# Designing a minibinder against a DUF4231 domain-containing protein

The target was a DUF4231 domain-containing protein from Thermomonosporaceae.

Target sequence: MVSGGLTRLLWIYHSDVLTTIEEYRGQARKYRTTHNRFQTIIIVGSLATTIATTAAAGNSPPELVATALSFAVGVSAGMTGYFKFRERSMNLQQAADDLDLEYRSAELGIHAYRNLAEQDRLIEFAQRAETIKNEQRKREQQLEQPPEGNSASAGTSGTSA

Starting binder: SSEELEAAPEKFGEASREVERDVDEVDEDPDNEDLLDELDEAIDELFDAALELIRALLEAISS

Predicted starting complex, target first:
């Protein structure tokens, strides 16, 4: 009775984590789909580059050279997206799986939740879930960091500001 | 040397650069679904430009 308000808030938090798991998995699927589209760009672009380069080898018409260079630019763009979205998708899926494990472990009363009363279980779950969420936010920040203190238009690496 | 083979490489190159810009924008604000929608549209345009360029390439090789 004394902690009835806190227990209710903790059950609301526990239920809200299911939403977070679904959000992470939804975003992971979206990034995986985008990653797969970039993989297609790389495969098609590489084949097209090879065909154009082979066709240009005999006489090197400017149009075929320009075509090969354009496909190579497309492959480069595809590779940039491929690695970025692969890593984002993997990180989100890992965070969702970690939250799901804690959610199920807290429900079953196993692992860290063994022999805990209901309120203590929910407190332990909230602490562990918040740690997982915070680590995912940190991973996202690390992926967002091209060197922002570095002017992207600065030119050579040897140039000081 | 048809006009298709002259214009299609530039169109494909521009679409490729737009995809790269949109990837960088998504990377800076990943929760913004409008940016993800713009990237999806840029990828669609890139595929369309790729098909046009591939067709022009194959016609040039065949003639």
């Amino acid at each position: 009775m004394v902690s009835g308000g806190l227990t209710r808030l903790l059950w609301i938090y526990h239920s809200d984590v299911l939403t977070t798991i679904e959000e992470y998995r939804g975003q992971a699927r979206k990034y995986r789909t985008t990653h797969n589209r970039f993989q297609t760009i790389i495969i098609v672009g590489s084949l097209a580059t090879t065909i154009a380069t082979t066709a240009a080898a005999g006489n090197s018409p400017p149009e075929l050279v320009a075509t090969a260079l354009s496909f190579a630019v497309g492959v480069s763009a595809g590779m940039t997206g491929y690695f970025k979205f692969r890593e984002r998708s993997m990180n989100l899926q890992q965070a969702a799986d970690d939250l799901d494990l804690e959610y199920r472990s807290a429900e079953l009363g196993i692992h860290a939740y063994r022999n805990l009363a209901e309120q203590d279980r929910l407190i332990e779950f909230a602490q562990r879930a918040e740690t997982i969420k915070n680590e995912q936010r940190k991973r996202e920040q690390q992926l967002e960091q091209p060197p922002e203190g570095n002017s992207a238009s600065a030119g050579t690496s040897g140039t000081s500001a | 040397s048809s006009e298709e083979l002259e214009a299609a490489p530039e169109k494909f190159g521009e679409a490729s650069r737009e995809v790269e810009r949109d990837v960088d924008e998504v990377d800076e604000d990943p929760d913004n679904e409008d940016l993800l929608d713009e990237l999806d549209e840029a990828i669609d345009e890139l595929f369309d430009a790729a098909l046009e360029l591939i067709r022009a390439l194959l016609e040039a090789i065949s003639s």

All structures and binding changes described here were predicted by computer, and none was measured in the lab.

## The two helices and their connecting loop

The first design, Leu5→Ile + Leu39→Phe, had far weaker predicted binding than the starting binder. Leu5, early in the binder's first helix, had rested against the target's Glu63 and Leu64, while Leu39, in the second helix, had met the target's Phe85. The mutant could not be placed on the target with confidence, so there were no new contacts to interpret and neither mutation could be singled out.

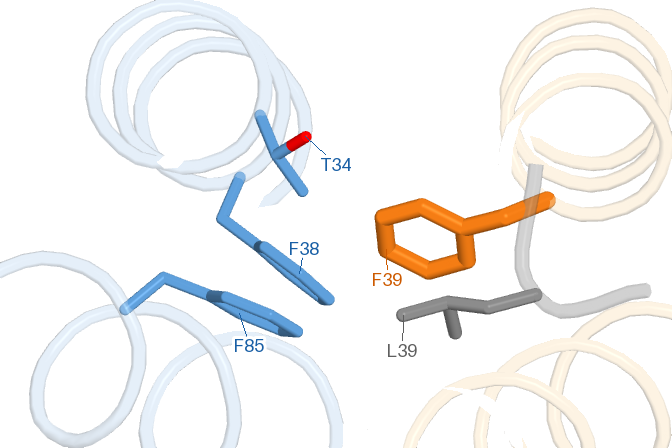
Leu39→Phe near the target's Thr34, Phe38 and Phe85, with the old side chain in gray, the new one in orange and target residues in blue. Only one of the repeated predictions is pictured each time, with dashes for its possible hydrogen bonds; the discussion ignores those that don't recur across predictions.

With Glu20→Asp + Phe47→Asn, predicted binding was reduced. In the second helix, Phe47 had covered the target's Arg37, Thr40 and Ile41, of which the small, polar asparagine kept only Ile41. In the first helix, the shorter Asp20 only grazed the target's Ala77. Losing the ring's nonpolar surface seemed the likelier cost, and the starting binder remained the best design so far.

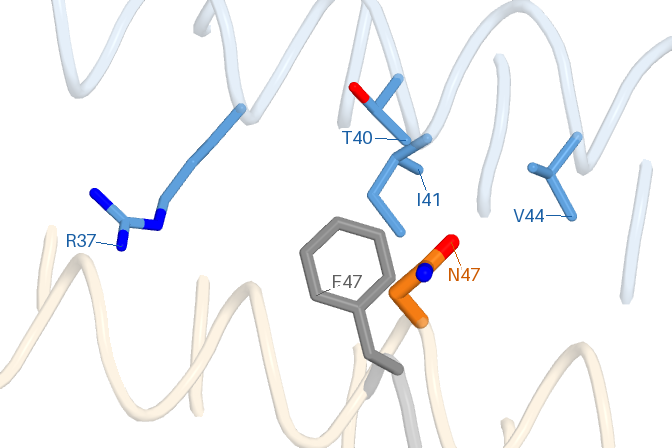
Phe47→Asn beside the target's Arg37, Thr40, Ile41 and Val44.

Glu20→Gln + Asp31→Glu left predicted binding about the same. Gln20 lay against the target's Ala77 as the glutamate had, suggesting that this contact needed no charge. In the binder's loop, Glu31 merely brushed the target's Gln27 and Tyr31. Neither mutation was kept.

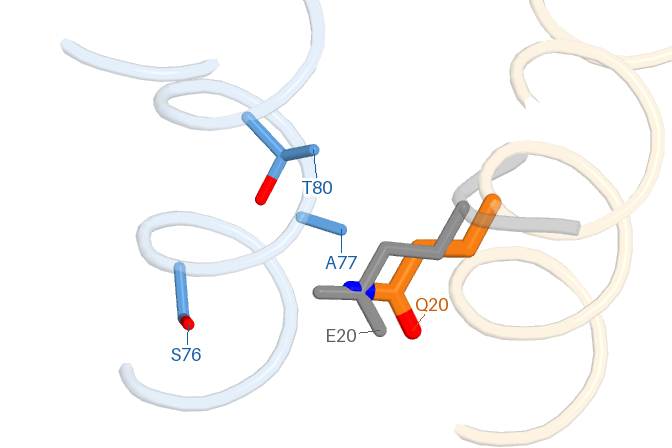
Glu20→Gln with the target's Ser76, Ala77 and Thr80.

Predicted binding improved with Pro9→Gln + Ala50→Leu. Ala50, in the second helix, had scarcely reached the target's Phe71, whereas leucine contacted both Phe71 and Val44, plausibly filling a hydrophobic gap. In the first helix, Pro9 had sat against the target's Thr67 and made a backbone hydrogen bond to Ser70; Gln9 instead leaned on Ala66 and hydrogen-bonded to Thr67. The binder's Ile54 and Leu57 also gained nonpolar contacts. Either mutation could have contributed, and both were carried forward in the new best design so far.

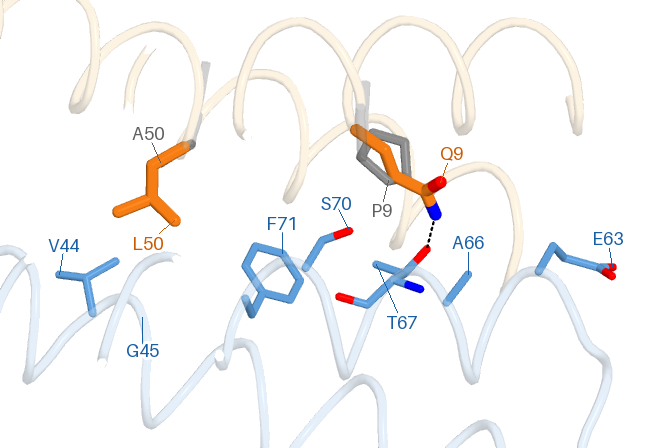
Pro9→Gln + Ala50→Leu among the target's Val44, Ala66, Thr67, Ser70 and Phe71.

Against that design, Val23→Thr + Asp27→Glu made no appreciable difference to predicted binding. Both positions lie late in the first helix. The more polar Thr23 kept the target's Phe85 but let go of Phe38, and Glu27 retained the salt bridge to the target's Lys84 while losing the one to Arg88. These losses were apparently tolerable, but the pair was not adopted.

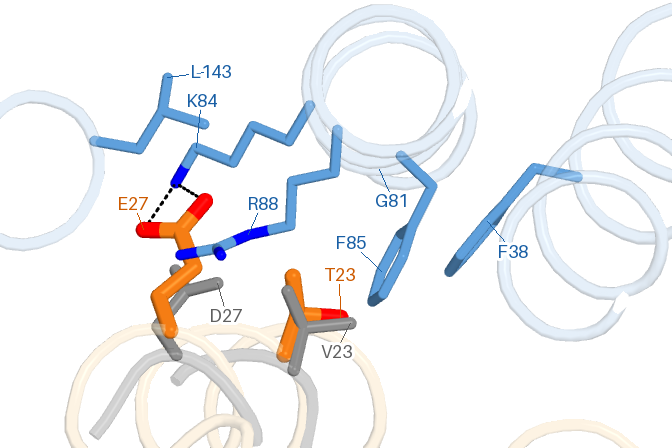
Val23→Thr + Asp27→Glu facing the target's Phe38, Lys84, Phe85 and Arg88.

Gln9→Lys + Phe47→Tyr was level with the best design so far by the score. Lys9 lay along the target's Thr67 without glutamine's hydrogen bond, which therefore looked dispensable. Tyr47 no longer contacted the target's Arg37 but still covered Thr40 and Ile41, as might be expected of a side chain that preserved the aromatic ring.

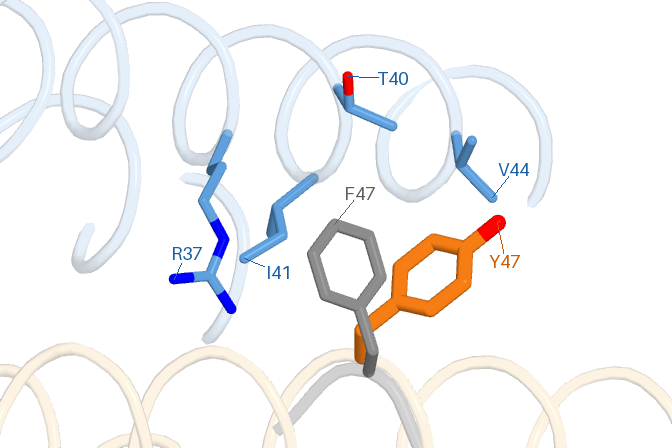
Phe47→Tyr against the target's Arg37, Thr40, Ile41 and Val44.

In the loop, Pro30→Phe + Asp31→Tyr left predicted binding essentially unchanged. Phe30 kept the backbone hydrogen bond to the target's Tyr31 and spread across that residue, Arg88, Leu92 and Glu140. The binder's new Tyr31 met the target's Gln27 and hydrogen-bonded to Glu140, where aspartate had made only a glancing contact with Gln27. The contacts did not explain why the larger footprint brought no gain, and the original loop stayed.

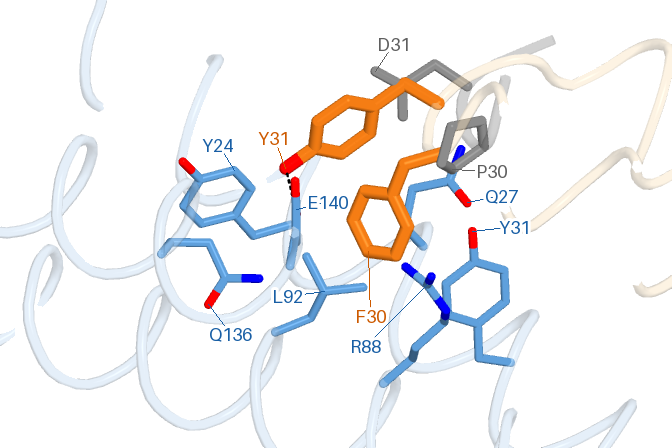
Pro30→Phe + Asp31→Tyr near the target's Gln27, Tyr31, Arg88, Leu92 and Glu140.

## The hydrophobic face and its polar margins

Val23→Thr + Ile61→Thr weakened predicted binding. Thr23 had only a tenuous hold on the target's Phe38 and Phe85, both of which valine had contacted. Near the end of the second helix, Thr61 left the target's Ala55 for Leu64. Because Thr23 had been tolerated in an earlier pairing, suspicion fell mainly on the loss of hydrophobic Ile61, although Thr23 also fitted more loosely here.

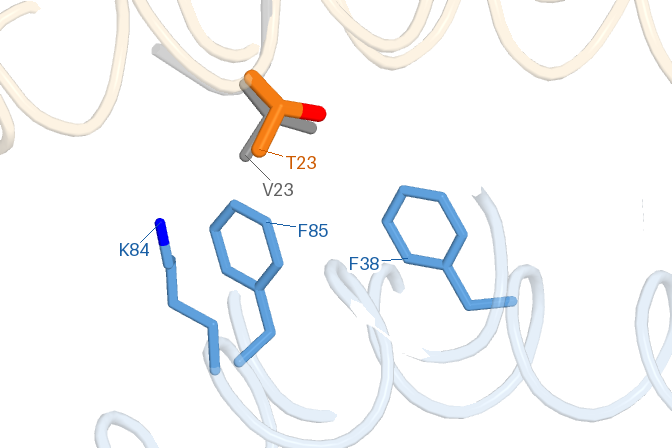
Val23→Thr beside the target's Phe38, Lys84 and Phe85.

Leu36→Ile + Ile43→Leu gave stronger predicted binding. These second-helix mutations changed branching while preserving size and hydrophobicity. Ile36 added the target's Lys30 to the existing contact with Tyr31, and Leu43 added Ile41 to Arg37 and Phe38. Nearby, the binder's Asp37 took over from Glu33 in a salt bridge to the target's Lys30, and Leu39 reached Thr34, though the first helix lost contacts at positions 20 and 23. A closer fit of the second helix was a reasonable explanation, and the pair was retained in the new best design so far.

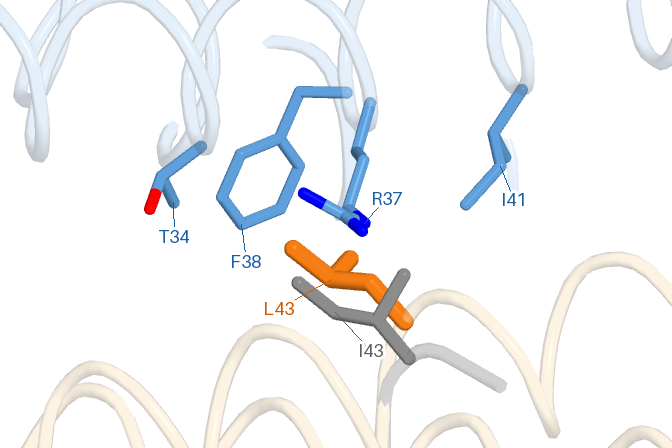
Ile43→Leu with the target's Thr34, Arg37, Phe38 and Ile41.

Predicted binding held steady with Phe12→Val + Leu57→Met. In the first helix, the ring of Phe12 had lain over the target's Ser70 and Gly74, which valine hardly reached. Late in the second helix, the flexible Met57 preserved leucine's contacts with the target's Ala52, Thr67 and Phe71 and added Ile51. A gain might have offset a loss, or both mutations might have mattered little.

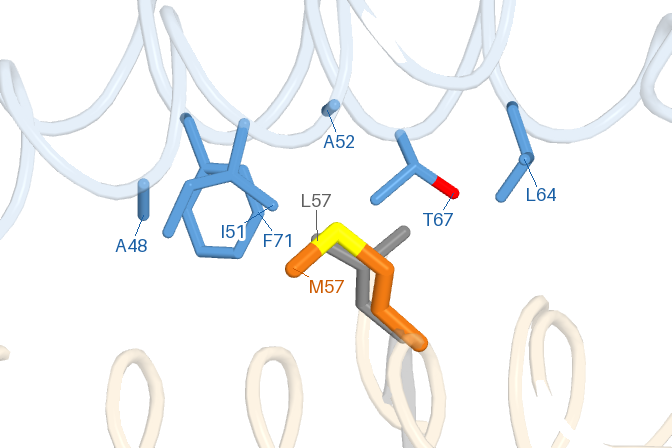
Leu57→Met among the target's Ile51, Ala52, Thr67 and Phe71.

Glu20→Met + Glu33→Asn was neither superior nor inferior by the score. Met20 settled against the target's Ala77, which glutamate had only skimmed in the best design so far. At the start of the second helix, Asn33 stayed against the target's Lys30 and added a hydrogen bond to Gln27. These peripheral contacts seemed to count for little, and neither mutation went forward.

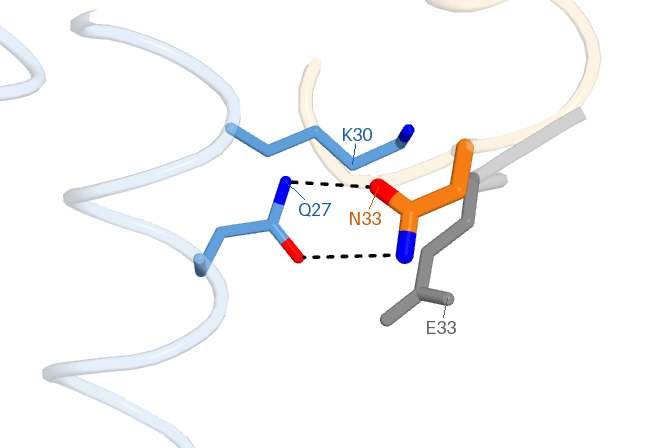
Glu33→Asn next to the target's Gln27 and Lys30.

Asp44→Glu + Leu46→Trp sharply reduced predicted binding. In the middle of the second helix, Glu44 maintained the salt bridge to the target's Arg37, but the binder's Asp40 exchanged its own bridge to that arginine for a backbone hydrogen bond. Leu46 had contacted just the target's Ile41; tryptophan also pressed against Phe38, Gly74 and Gly78. The bulky indole may have crowded the interface, although the longer Glu44 could also have disturbed the charge pairing.

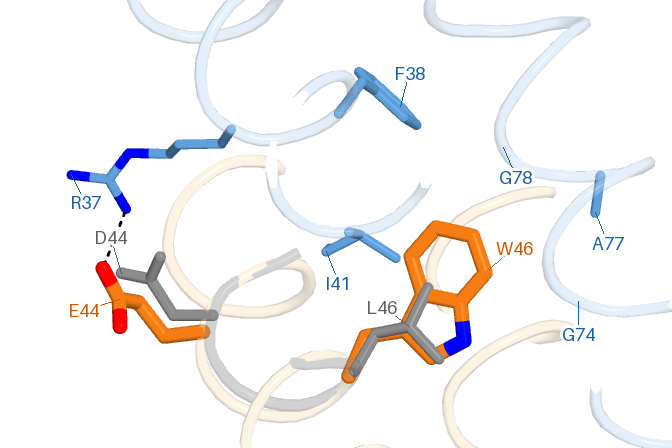
Asp44→Glu + Leu46→Trp facing the target's Arg37, Phe38, Ile41, Gly74 and Gly78.

Phe47→Leu + Leu57→Met produced no real change in predicted binding. Leu47 gave up the target's Val44 but held Thr40 and Ile41, and Met57 again extended leucine's contacts to Ile51. Taken with the tyrosine and asparagine designs, this suggested that position 47 needed a sizeable nonpolar surface, aromatic or otherwise. Methionine had now been tolerated at position 57 with different partners, but was not carried forward.

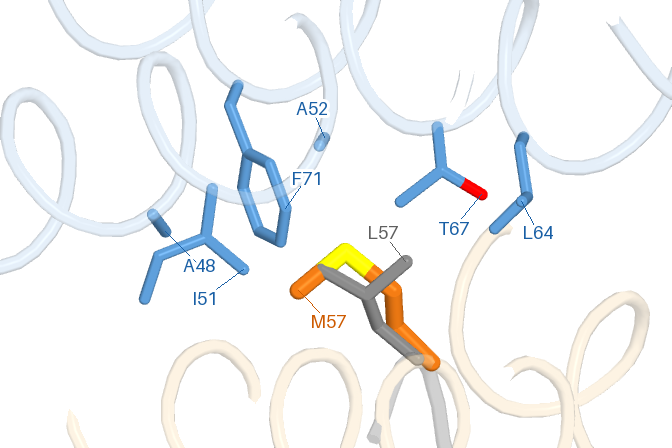
Leu57→Met near the target's Ala48, Ile51, Ala52, Leu64, Thr67 and Phe71.

## Along the interface, from the target's Lys30 to its Phe71

Predicted binding was much weaker for Asp31→Met + Ile36→Lys. Met31 made fuller contact with the target's Gln27, and Lys36 contacted the target's Lys30 and Tyr31 just as isoleucine had. At the far end, the binder's Ile61 lost the target's Ala55. Since position 31 had accepted glutamate and tyrosine, the more plausible cause was replacing a hydrophobic side chain with a positive one beside the target's own lysine.

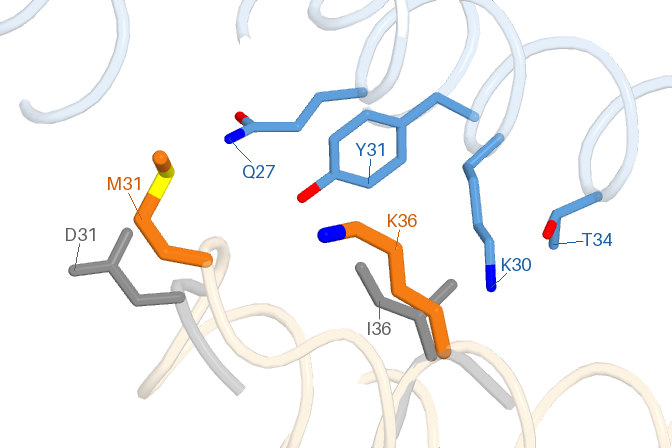
Asp31→Met + Ile36→Lys with the target's Gln27, Lys30, Tyr31 and Thr34.

Asp37→Met + Leu57→His was far inferior by the score. Met37 found no stable partner, and the salt bridge to the target's Lys30 passed back to the binder's Glu33. His57 abandoned the target's Ala52, Thr67 and Phe71 and touched Leu64 instead. A polar imidazole probably suited this largely nonpolar patch less well than leucine or methionine, though losing Asp37 may have added to the cost.

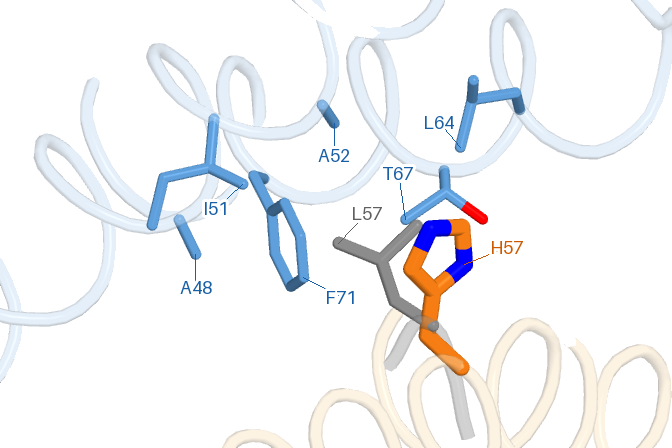
Leu57→His beside the target's Ala52, Leu64, Thr67 and Phe71.

With Gln9→Val + Asp27→Tyr, predicted binding fell steeply. Val9 touched the target's Thr67 but lost the hydrogen bond to it and the contact with Ala66. Tyr27 lay against the target's Lys84, Leu143 and Glu144 and hydrogen-bonded to the Leu143 backbone, but aspartate's salt bridges to Lys84 and Arg88 were gone. Lys9 and Glu27 had each been tolerated, so the results pointed toward a need for negative charge at position 27, without clearing valine, which tends to disfavor helices.

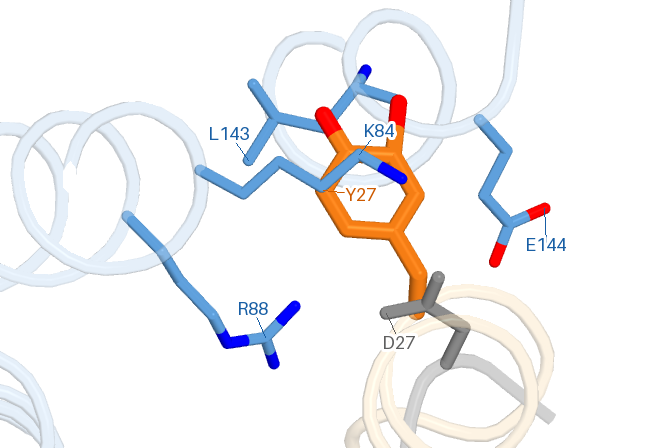
Asp27→Tyr among the target's Lys84, Arg88, Leu143 and Glu144.

Leu43→Trp + Ile61→Asp greatly weakened predicted binding. Leu43 had fitted against the target's Arg37, Phe38 and Ile41, and Ile61 against Ala55, but the mutant gave no reliable model of the complex. Excess bulk at position 43 or a charge facing nonpolar surface at position 61 could each have been responsible.

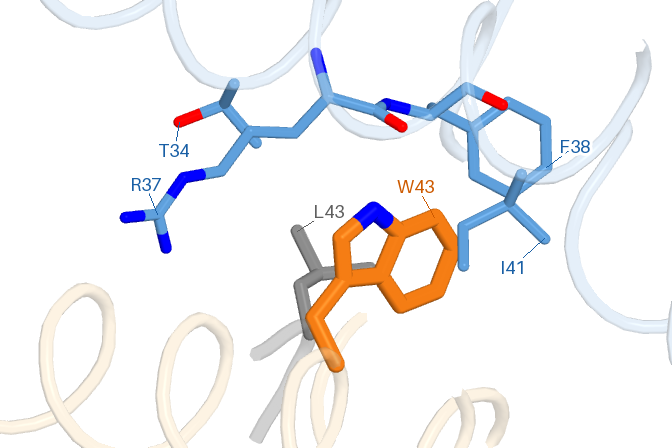
Leu43→Trp near the target's Thr34, Arg37, Phe38 and Ile41.

Val26→Ala + Leu50→Ala also left predicted binding far below that of the best design so far. Late in the first helix, Ala26 made only faint contact with the target's Phe85, which valine had engaged, and with Arg88. Ala50 lost the target's Ile41, Val44 and Gly45 and scarcely reached Phe71, while the binder's Leu43 and Phe47 lost contacts too. This agreed with the earlier gain when leucine entered position 50, although a second mutation was present on both occasions.

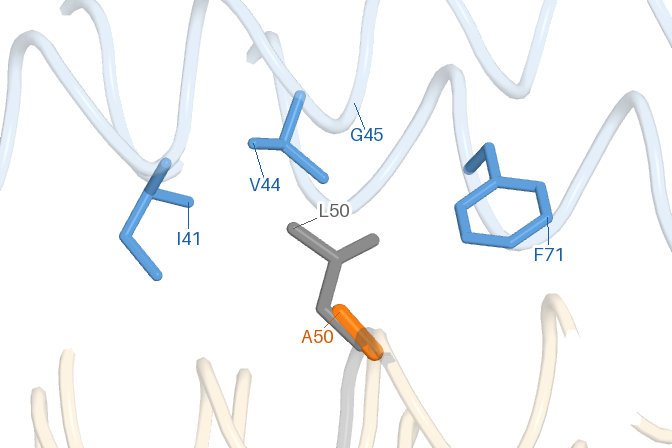
Leu50→Ala facing the target's Ile41, Val44, Gly45 and Phe71.

## What this target wants from a binder

The best design overall carried Pro9→Gln + Leu36→Ile + Ile43→Leu + Ala50→Leu. Its predicted binding was far stronger than the starting binder's, and its interface was modelled with confidence.

Final binder: SSEELEAAQEKFGEASREVERDVDEVDEDPDNEDLIDELDEALDELFDALLELIRALLEAISS

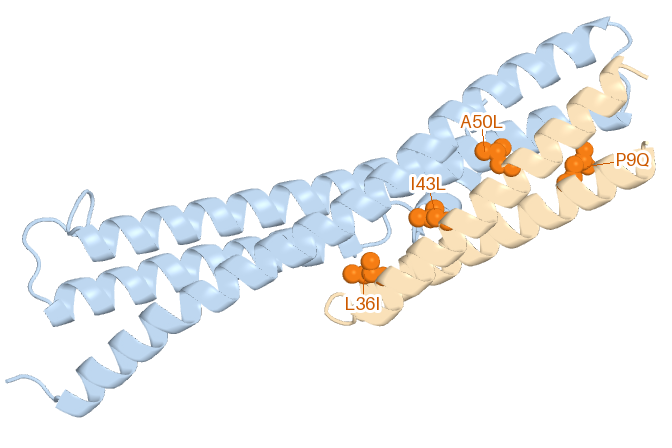
The whole final complex, with the target in pale blue, the binder in pale orange and the side chains that differ from the start as orange spheres.

The predictions favored a continuous hydrophobic stripe along the binder's second helix, built mostly from medium-sized side chains. Ile36 met the target's Lys30 and Tyr31, Leu43 and Leu46 met its Ile41, Leu50 spanned Ile41 to Phe71, and Leu53, Ile54, Leu57 and Ile61 continued toward Ala55. Position 47 accepted phenylalanine, tyrosine or leucine, and position 57 leucine or methionine. From the first helix, Val19, Val23 and Val26 covered the target's Phe38 and Phe85.

Around this stripe, the favored design set acids against the target's basic residues: Asp27 against Lys84 and Arg88, Asp37 against Lys30, and Asp40 and Asp44 against Arg37. Glutamate also served at position 27. Extra contacts from binder positions 20, 30, 31 and 33 brought no predicted gain.

The predictions argued against polar or charged side chains at binder positions 36, 47, 57 and 61, tryptophan at 43 or 46, alanine at 26 or 50, and loss of the acid at 27. Because every mutation was made with a partner, each of these preferences remained an inference.